The target was the dephospho-CoA kinase/protein folding accessory domain-containing protein from Jannaschia, or possibly one domain of it.

Target sequence: MSDDGLGQAPGRVDLMPHDPRWARAFETETRRLAKVMPPEAWLHHIGSASVPDLAAKPILDLALVARPEHHAALSVGLERSGYAARGERSGLLFIKTRNGRRTHNLHVYSPDAPELGEQIAFRDRLRADRTLRDAYAALKTDLARRVPRGDYAEAKGPIIRAALGR

Starting minibinder, 67 residues: SNSELDNKIFSEDELIEIADEAFSLLRSGDFDGLAELIKKYGKNRAAAIMIYAGIHGISPKEVLKYI

The predicted pose of the binder on its target:
Amino acid sequence: MSDDGLGQAPGRVDLMPHDPRWARAFETETRRLAKVMPPEAWLHHIGSASVPDLAAKPILDLALVARPEHHAALSVGLERSGYAARGERSGLLFIKTRNGRRTHNLHVYSPDAPELGEQIAFRDRLRADRTLRDAYAALKTDLARRVPRGDYAEAKGPIIRAALGR
Amino acid sequence: SNSELDNKIFSEDELIEIADEAFSLLRSGDFDGLAELIKKYGKNRAAAIMIYAGIHGISPKEVLKYI
């Protein structure tokens, strides 16, 4: 079994150096999901793990863009592909775990969601702009270090919930 | 100096303004401005949390409930 370098233990926030296996893991997951993709849907690799030279949690964030009329059938297909639904007020989130560790977050968006376009633009700028990338990395690293390790997950729980749209 | 901002205790209104600035800079694609905002405030714990919230579109008022 190849090791894709993914897997976040529950209740931990471990920022890892960028791992080039993450981009390959995205390509692999895209191929696995091909049979559940509705017409005119597509995937983006998003989040910090999609940015070379940026430390990130070892979790793959995918944005699946699909028209809303396909979302119910997509949810069934995702569950058959090893994803578990997490309820959200403003969107659809699916997670995949392996050996009790979170490996994938899959976010379903409609094509016109403005939040998707903003996240893609930020990702693209982080990929191209070392000054912004380094500033953002320092921000994340300082956040992770300012809370006692045992309290980090509890103190950051409200922020983590809010960051995930919950 | 920067060390004064690093340890400053911001009011809730000031923290909301920082989050709103981060959101506005991101939304408008002013990434040079965003980098400067992070450099200015990013070593202050509360401000860094608010910048992060703004970047990710998280309600500043919701985040304040947990700080």

Nothing was measured in the lab, so every structure and every effect described here came from computational prediction.

The first variant, L26K/Y52F, was predicted to diminish binding relative to the starting design. Binder L26, in helix 2, had packed against target F122, and binder Y52, in helix 4, against target L143. After the edits, the binder could not be placed on the target with confidence. A charged lysine is a poor substitute for leucine against an aromatic ring, which made L26K the likelier suspect, but the two effects could not be separated. The starting design remained the template, the best design so far and the basis for the next edit.

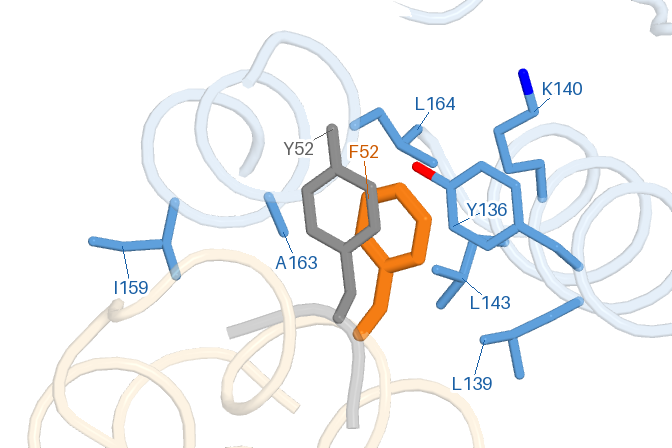
The Y52F edit, with the old side chain in gray, the new one in orange and target residues, including Y136, L139, K140 and L143, in blue. These views use one predicted model apiece and draw its polar contacts as dashes; only those that persist from model to model count as bonds in the text.

With L64E, in helix 5, predicted affinity rose sharply. The leucine had made no consistent contact with the target, whereas the glutamate formed a salt bridge with target R149. The binder also shifted its pose: its I16 and F23 now packed on target I160 and L164, and its R45 hydrogen-bonded to the backbone of target D142. The gain may have owed as much to this reseating as to the new charge pair. This variant became the template.

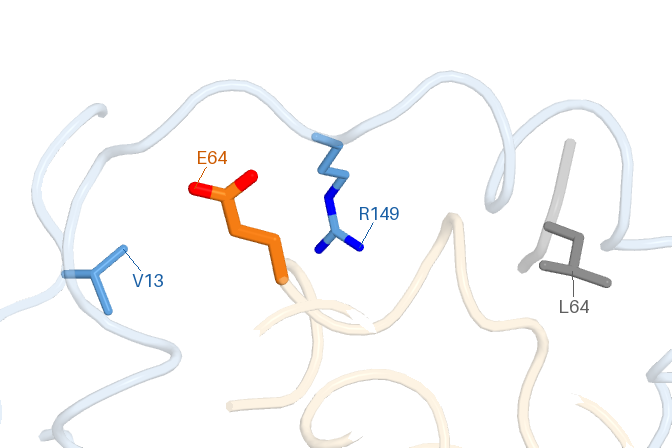
L64E beside target V13 and R149, with the old binder laid onto the new pose.

I67L, at the binder's C-terminus, left the modelled interaction essentially unchanged. The isoleucine had rested on target L143, and the leucine reached target V13 and A144 as well. The pose moved again, bringing binder P60 against target I159 but taking binder I16 and F23 off I160 and L164. Hydrophobic packing gained in one place seemed to be paid for in another, and the edit was not kept.

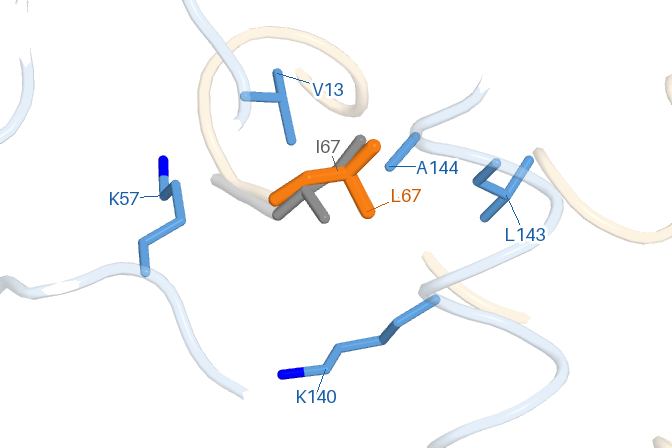
I67L among target V13, K57, K140, L143 and A144.

Next came K65F, in helix 5, which was predicted to boost binding. The lysine had only grazed target K57. The phenylalanine packed against target R86, L93 and R102, while its backbone hydrogen-bonded to K57 and R102. An aromatic ring can lie against both a leucine and the flat ends of arginines, so it probably suited this basic patch better than another positive charge did. Elsewhere, binder H56 gained contact with target F122, and binder I16 lost target I160. K65F joined L64E in the template.

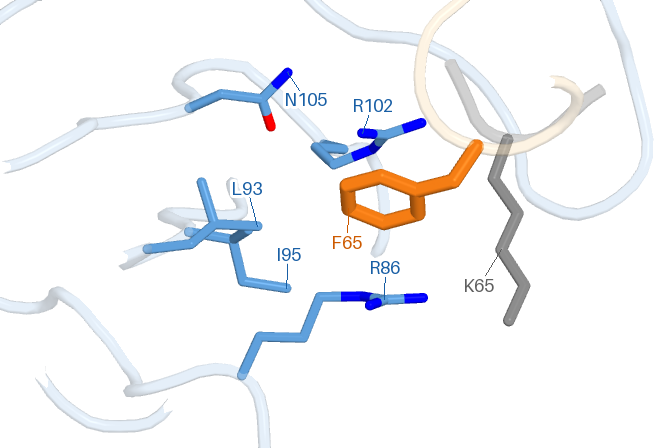
K65F with target R86, L93, I95, R102 and N105.

The modelled interaction got stronger with Y52F/K61E. At binder position 52, phenylalanine packed on the same target residues as tyrosine had, Y136, L139, K140 and L143, so the hydroxyl appeared dispensable. In helix 5, K61 had lacked a stable partner, but E61 lay against target R161 and formed a salt bridge with it. The contact between binder H56 and target F122 was lost. Reversing a charge near an arginine was an attractive explanation, although neither edit was tested alone here. Both were carried into the template.

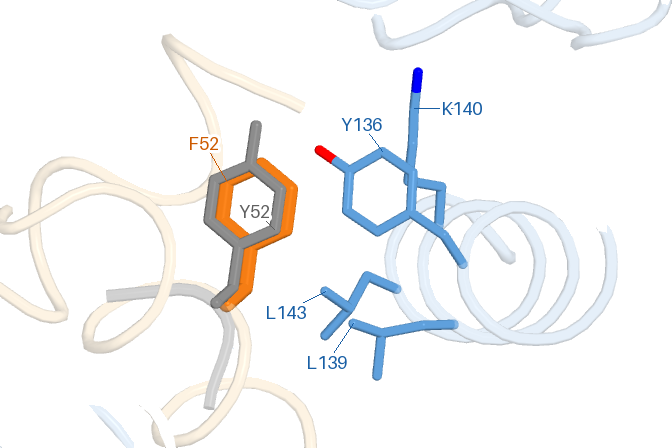
Y52F against target Y136, L139, K140 and L143.

R45Y, in helix 4, was predicted to diminish binding severely. In the template, the arginine hydrogen-bonded to the backbone of target D142 and L143, and with tyrosine no reliable pose emerged. Arginine has a long reach and several hydrogen-bond donors that suit backbone carbonyls, an arrangement a rigid ring with one hydroxyl presumably could not reproduce. The template kept R45.

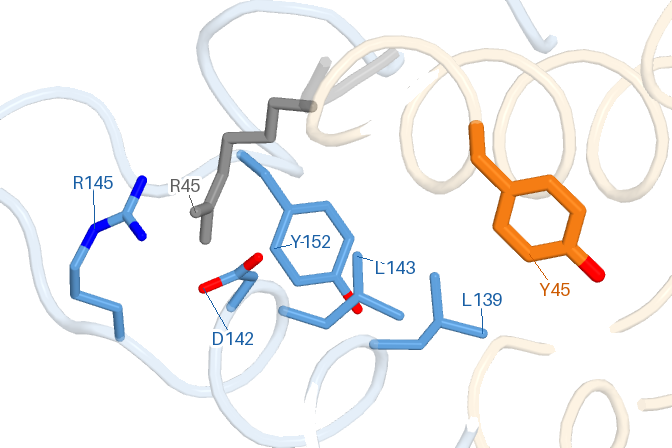
R45Y, laid onto the earlier design's pose, near target L139, D142, L143, R145 and Y152.

Predicted affinity also fell steeply with A46V, one residue along the same helix. Neither alanine nor valine made a lasting contact with the target, yet the neighbouring binder R45 lost both of its hydrogen bonds to the target backbone. Valine is bulkier and less comfortable in a helix than alanine, and it may have disturbed the local packing that positioned the arginine. The edit was dropped.

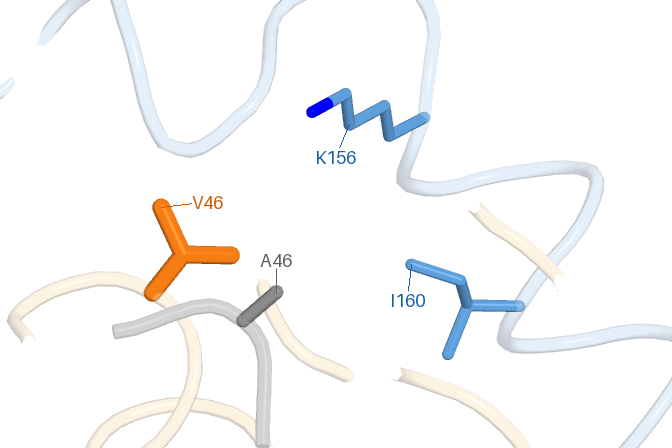
A46V with target K156 and I160.

F65K, which put the original lysine back into the current template, made the modelled interaction weaker. The phenylalanine had been packing on target R86, L93, I95 and R102. Lysine retained the backbone hydrogen bond to target K57 but lost the one to R102, along with all of that packing. The reversal supported the idea that the ring itself mattered, and F65 stayed.

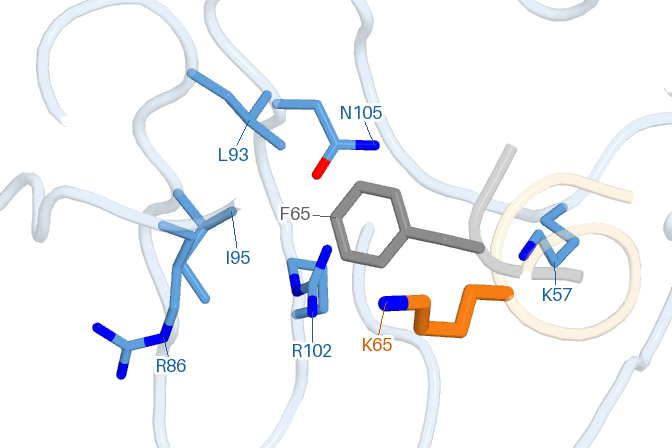
F65K among target K57, R86, L93, I95, R102 and N105.

For S59Y, in the loop leading into helix 5, predicted affinity fell. The serine had no regular contact with the target, while the tyrosine packed on target R161 and R166 and hydrogen-bonded to the backbone of R166. Binder A19 also came against target L164. These added contacts did not explain the loss. One possibility was that serine capped the start of helix 5, a job tyrosine does poorly. The template was unchanged.

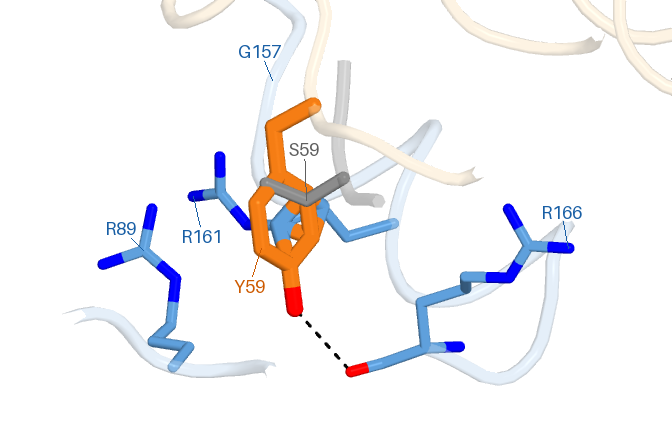
S59Y near target R89, G157, R161 and R166.

R45F was predicted to diminish binding greatly. The arginine's hydrogen bonds to the backbone of target D142 and L143 could not be made by a phenylalanine side chain, and the binder again had no dependable placement. With both aromatic replacements behaving alike, the position appeared to need arginine's hydrogen bonding and reach rather than mere bulk. R45 was retained.

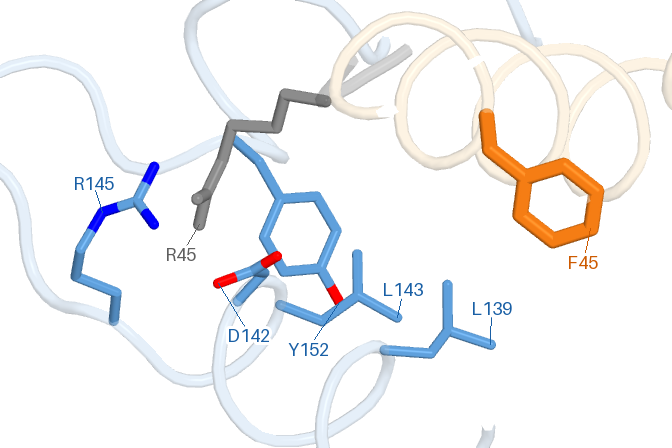
R45F, superimposed on the earlier design's pose, with target L139, D142, L143, R145 and Y152.

The pair D32N/I67T weakened the modelled interaction. Binder D32, in helix 3, had formed a salt bridge with target R125 while sitting near the like-charged target D129, and asparagine scarcely reached either. At the C-terminus, I67 had packed on target V13, K140 and L143, with a backbone hydrogen bond to K140. The smaller, more polar threonine kept only the L143 packing and made a backbone hydrogen bond to target K57, as binder F65 lost its own. Binder E12, I16 and F23 gained contacts with target K156, I160 and L164, evidently without compensating. Either edit could have been responsible, and neither was kept.

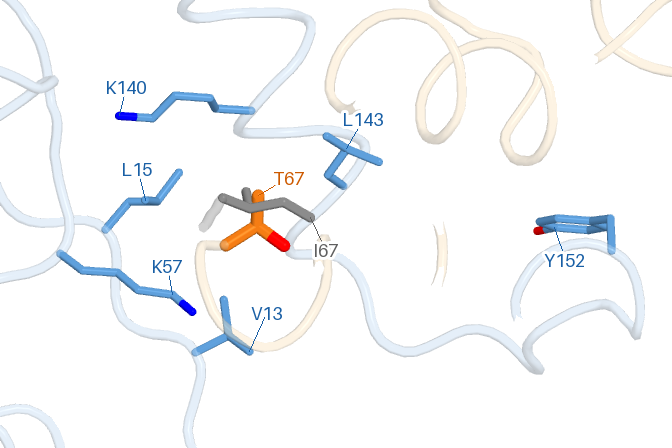
I67T with target V13, L15, K57, K140, L143 and Y152.

F52L caused a large fall in predicted affinity. The binder's phenylalanine had spanned target Y136, L139, K140 and L143, but leucine reached only Y136 and L139. Helix 4 adjusted around it, with binder A48 moving from target L143 to L139, binder I49 meeting L143, and R45 losing its hydrogen bond to target D142. Since tyrosine and phenylalanine had both covered the whole patch, the site seemed to need a broad aromatic ring, with hydrophobicity alone not enough. F52 remained.

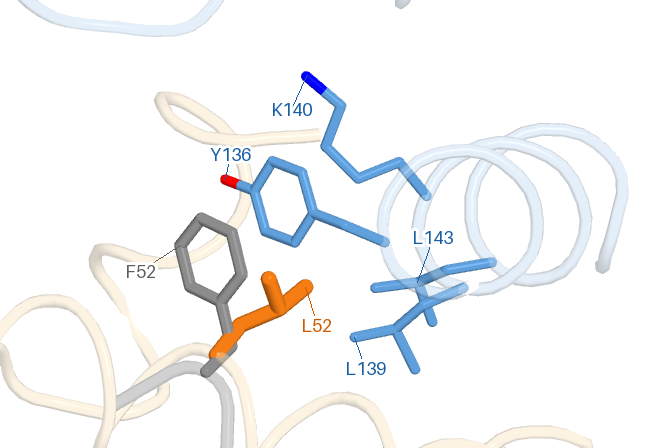
F52L facing target Y136, L139, K140 and L143.

With L34R, in helix 3, the modelled interaction got much weaker. The leucine had packed on target L132, as did binder F31 and A35, and the arginine variant yielded no trustworthy pose. A long, charged side chain was probably hard to accommodate in this hydrophobic cluster, and it may have upset the binder's own core too. The edit was discarded.

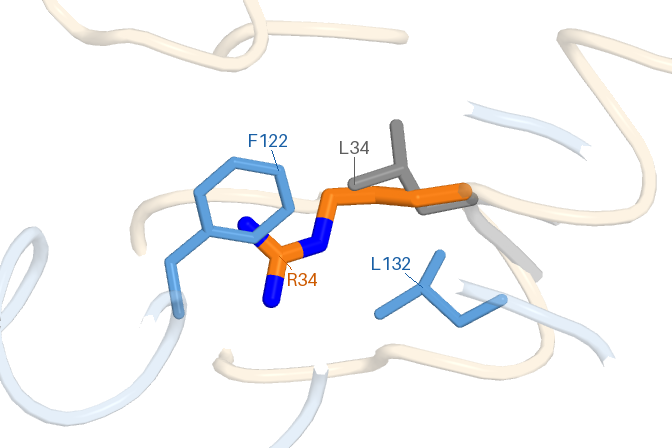
L34R, laid onto the earlier design's pose, beside target F122 and L132.

E61Q made no appreciable difference to predicted affinity. Glutamine gave up the salt bridge with target R161 but still packed against that residue and also touched target G157. Binder A19 and H56 picked up contacts with target L164 and F122. The salt bridge therefore looked dispensable, and any benefit of the earlier K61E might have come largely from removing a positive charge. The template kept E61.

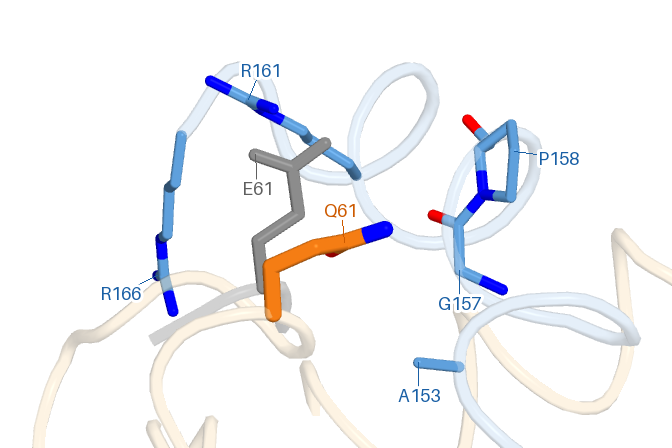
E61Q near target A153, G157, P158, R161 and R166.

After V63Y, in helix 5, predicted binding stayed about level. The valine had just brushed target L143, and the larger tyrosine packed against it. Binder E12, I16 and L34 also gained contacts with target K156, I160 and F122, respectively. There was apparently room for a ring, but the extra contacts brought no clear benefit, perhaps because other binder residues already covered L143. V63 was left in place.

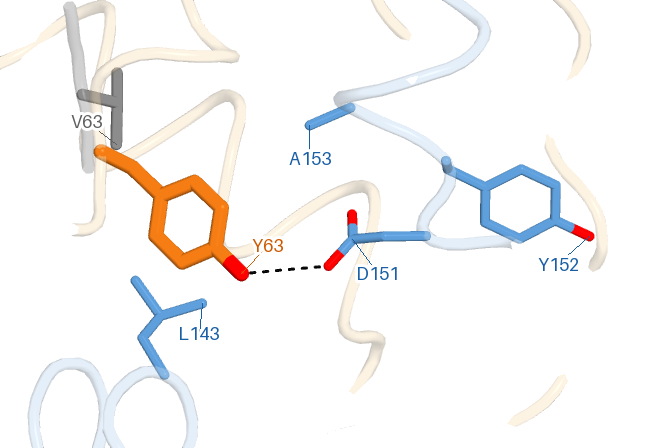
V63Y with target L143, D151, Y152 and A153.

L15I/R27Y, both in helix 2, was predicted to diminish binding. Binder position 15 had no persistent target contact as either leucine or isoleucine. Binder R27 had both packed on target E118 and formed a salt bridge with it, and tyrosine preserved only the packing. The lost charge pair was the visible cost, though an effect of L15I on the binder's fold could not be excluded. Neither edit went forward.

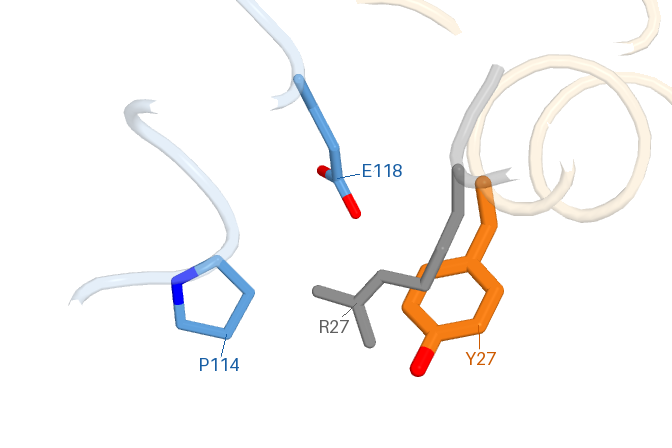
R27Y beside target P114 and E118.

Predicted affinity dropped heavily with P60F/F65R, both in helix 5. Binder P60 had packed on target I160 and L164, whereas phenylalanine met target Y152 instead. R65 formed a salt bridge with target E88 and packed on target L93 and N105, but lacked F65's contacts with R86, I95 and R102 and its backbone hydrogen bonds to K57 and R102. Binder E62 also came against E88. Two hydrophobic contacts had been rearranged at once, so the loss could not be assigned to either edit, and the template stood.

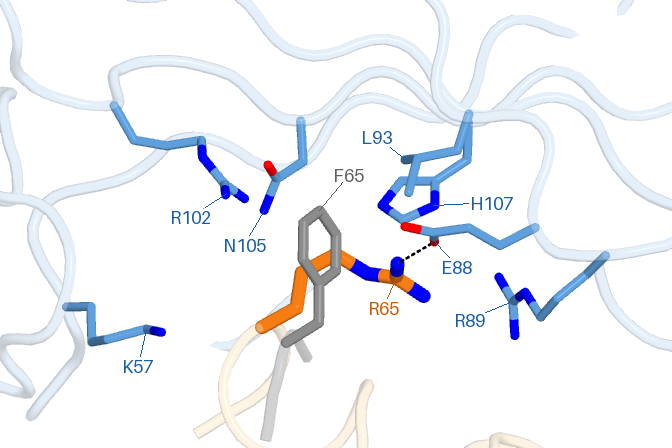
F65R among target K57, E88, R89, L93, R102, N105 and H107.

I16L/P60L also made the modelled interaction weaker. In helix 2, binder position 16 packed on target A163 with either side chain. At position 60, leucine kept the proline's contact with target I160 but exchanged L164 for K156, and binder R45 gained a contact with target V147. Proline is compact and well suited to the first turn of a helix, which may explain why both variants that replaced it fared poorly, although each carried a second edit. These edits were not kept.

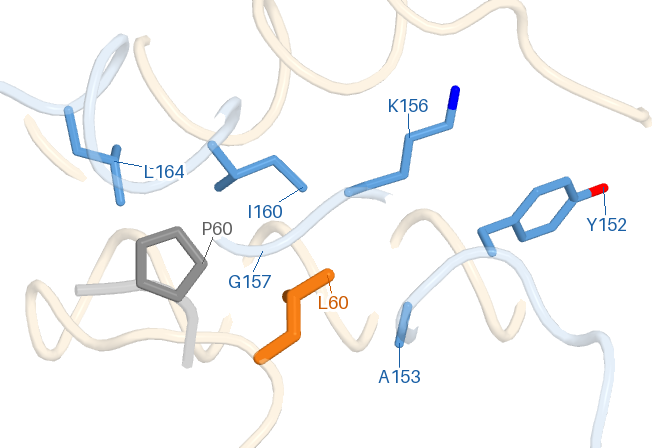
P60L with target Y152, A153, K156, G157, I160 and L164.

The best design overall was thus the template carrying Y52F/K61E/L64E/K65F. It had a confidently modelled interface and was predicted to bind far more strongly than the starting design.

Final sequence: SNSELDNKIFSEDELIEIADEAFSLLRSGDFDGLAELIKKYGKNRAAAIMIFAGIHGISPEEVEFYI

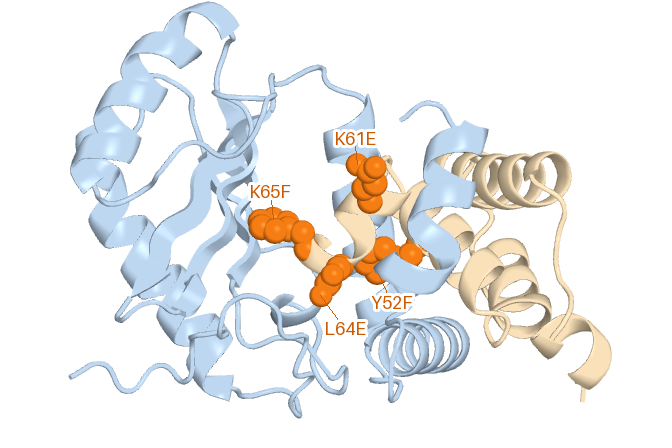
The whole final complex, with the target in pale blue, the binder in pale orange and the side chains that differ from the start as orange spheres.

For this target, the predictions favored hydrophobic packing along its helices, supported by a few well-placed polar groups. Binder L26, F31, L34, A35, I38 and I55 covered the surface around target F122, L132 and L139, while binder I49, M50 and a compact P60 met target I160 and L164. The clearest preferences were for an aromatic ring at binder position 52, across target Y136 to L143, phenylalanine at 65, against target L93 and its neighbouring arginines, and arginine at 45, bonded to the target backbone, with a small alanine beside it at 46.

Glutamate at binder position 64 brought the largest predicted gain, although its salt bridge with target R149 was not among the final contacts. Position 61 accepted glutamate or glutamine, and 67 isoleucine or leucine. The salt bridges from binder R27 and D32 to target E118 and R125 looked worth keeping, on the weaker evidence of paired edits. The predictions argued against positive charge at binder positions 34 and 65, and probably 26, against aromatics at 45, and against added bulk at 46, 59 and perhaps 60, even where a larger side chain made new contacts.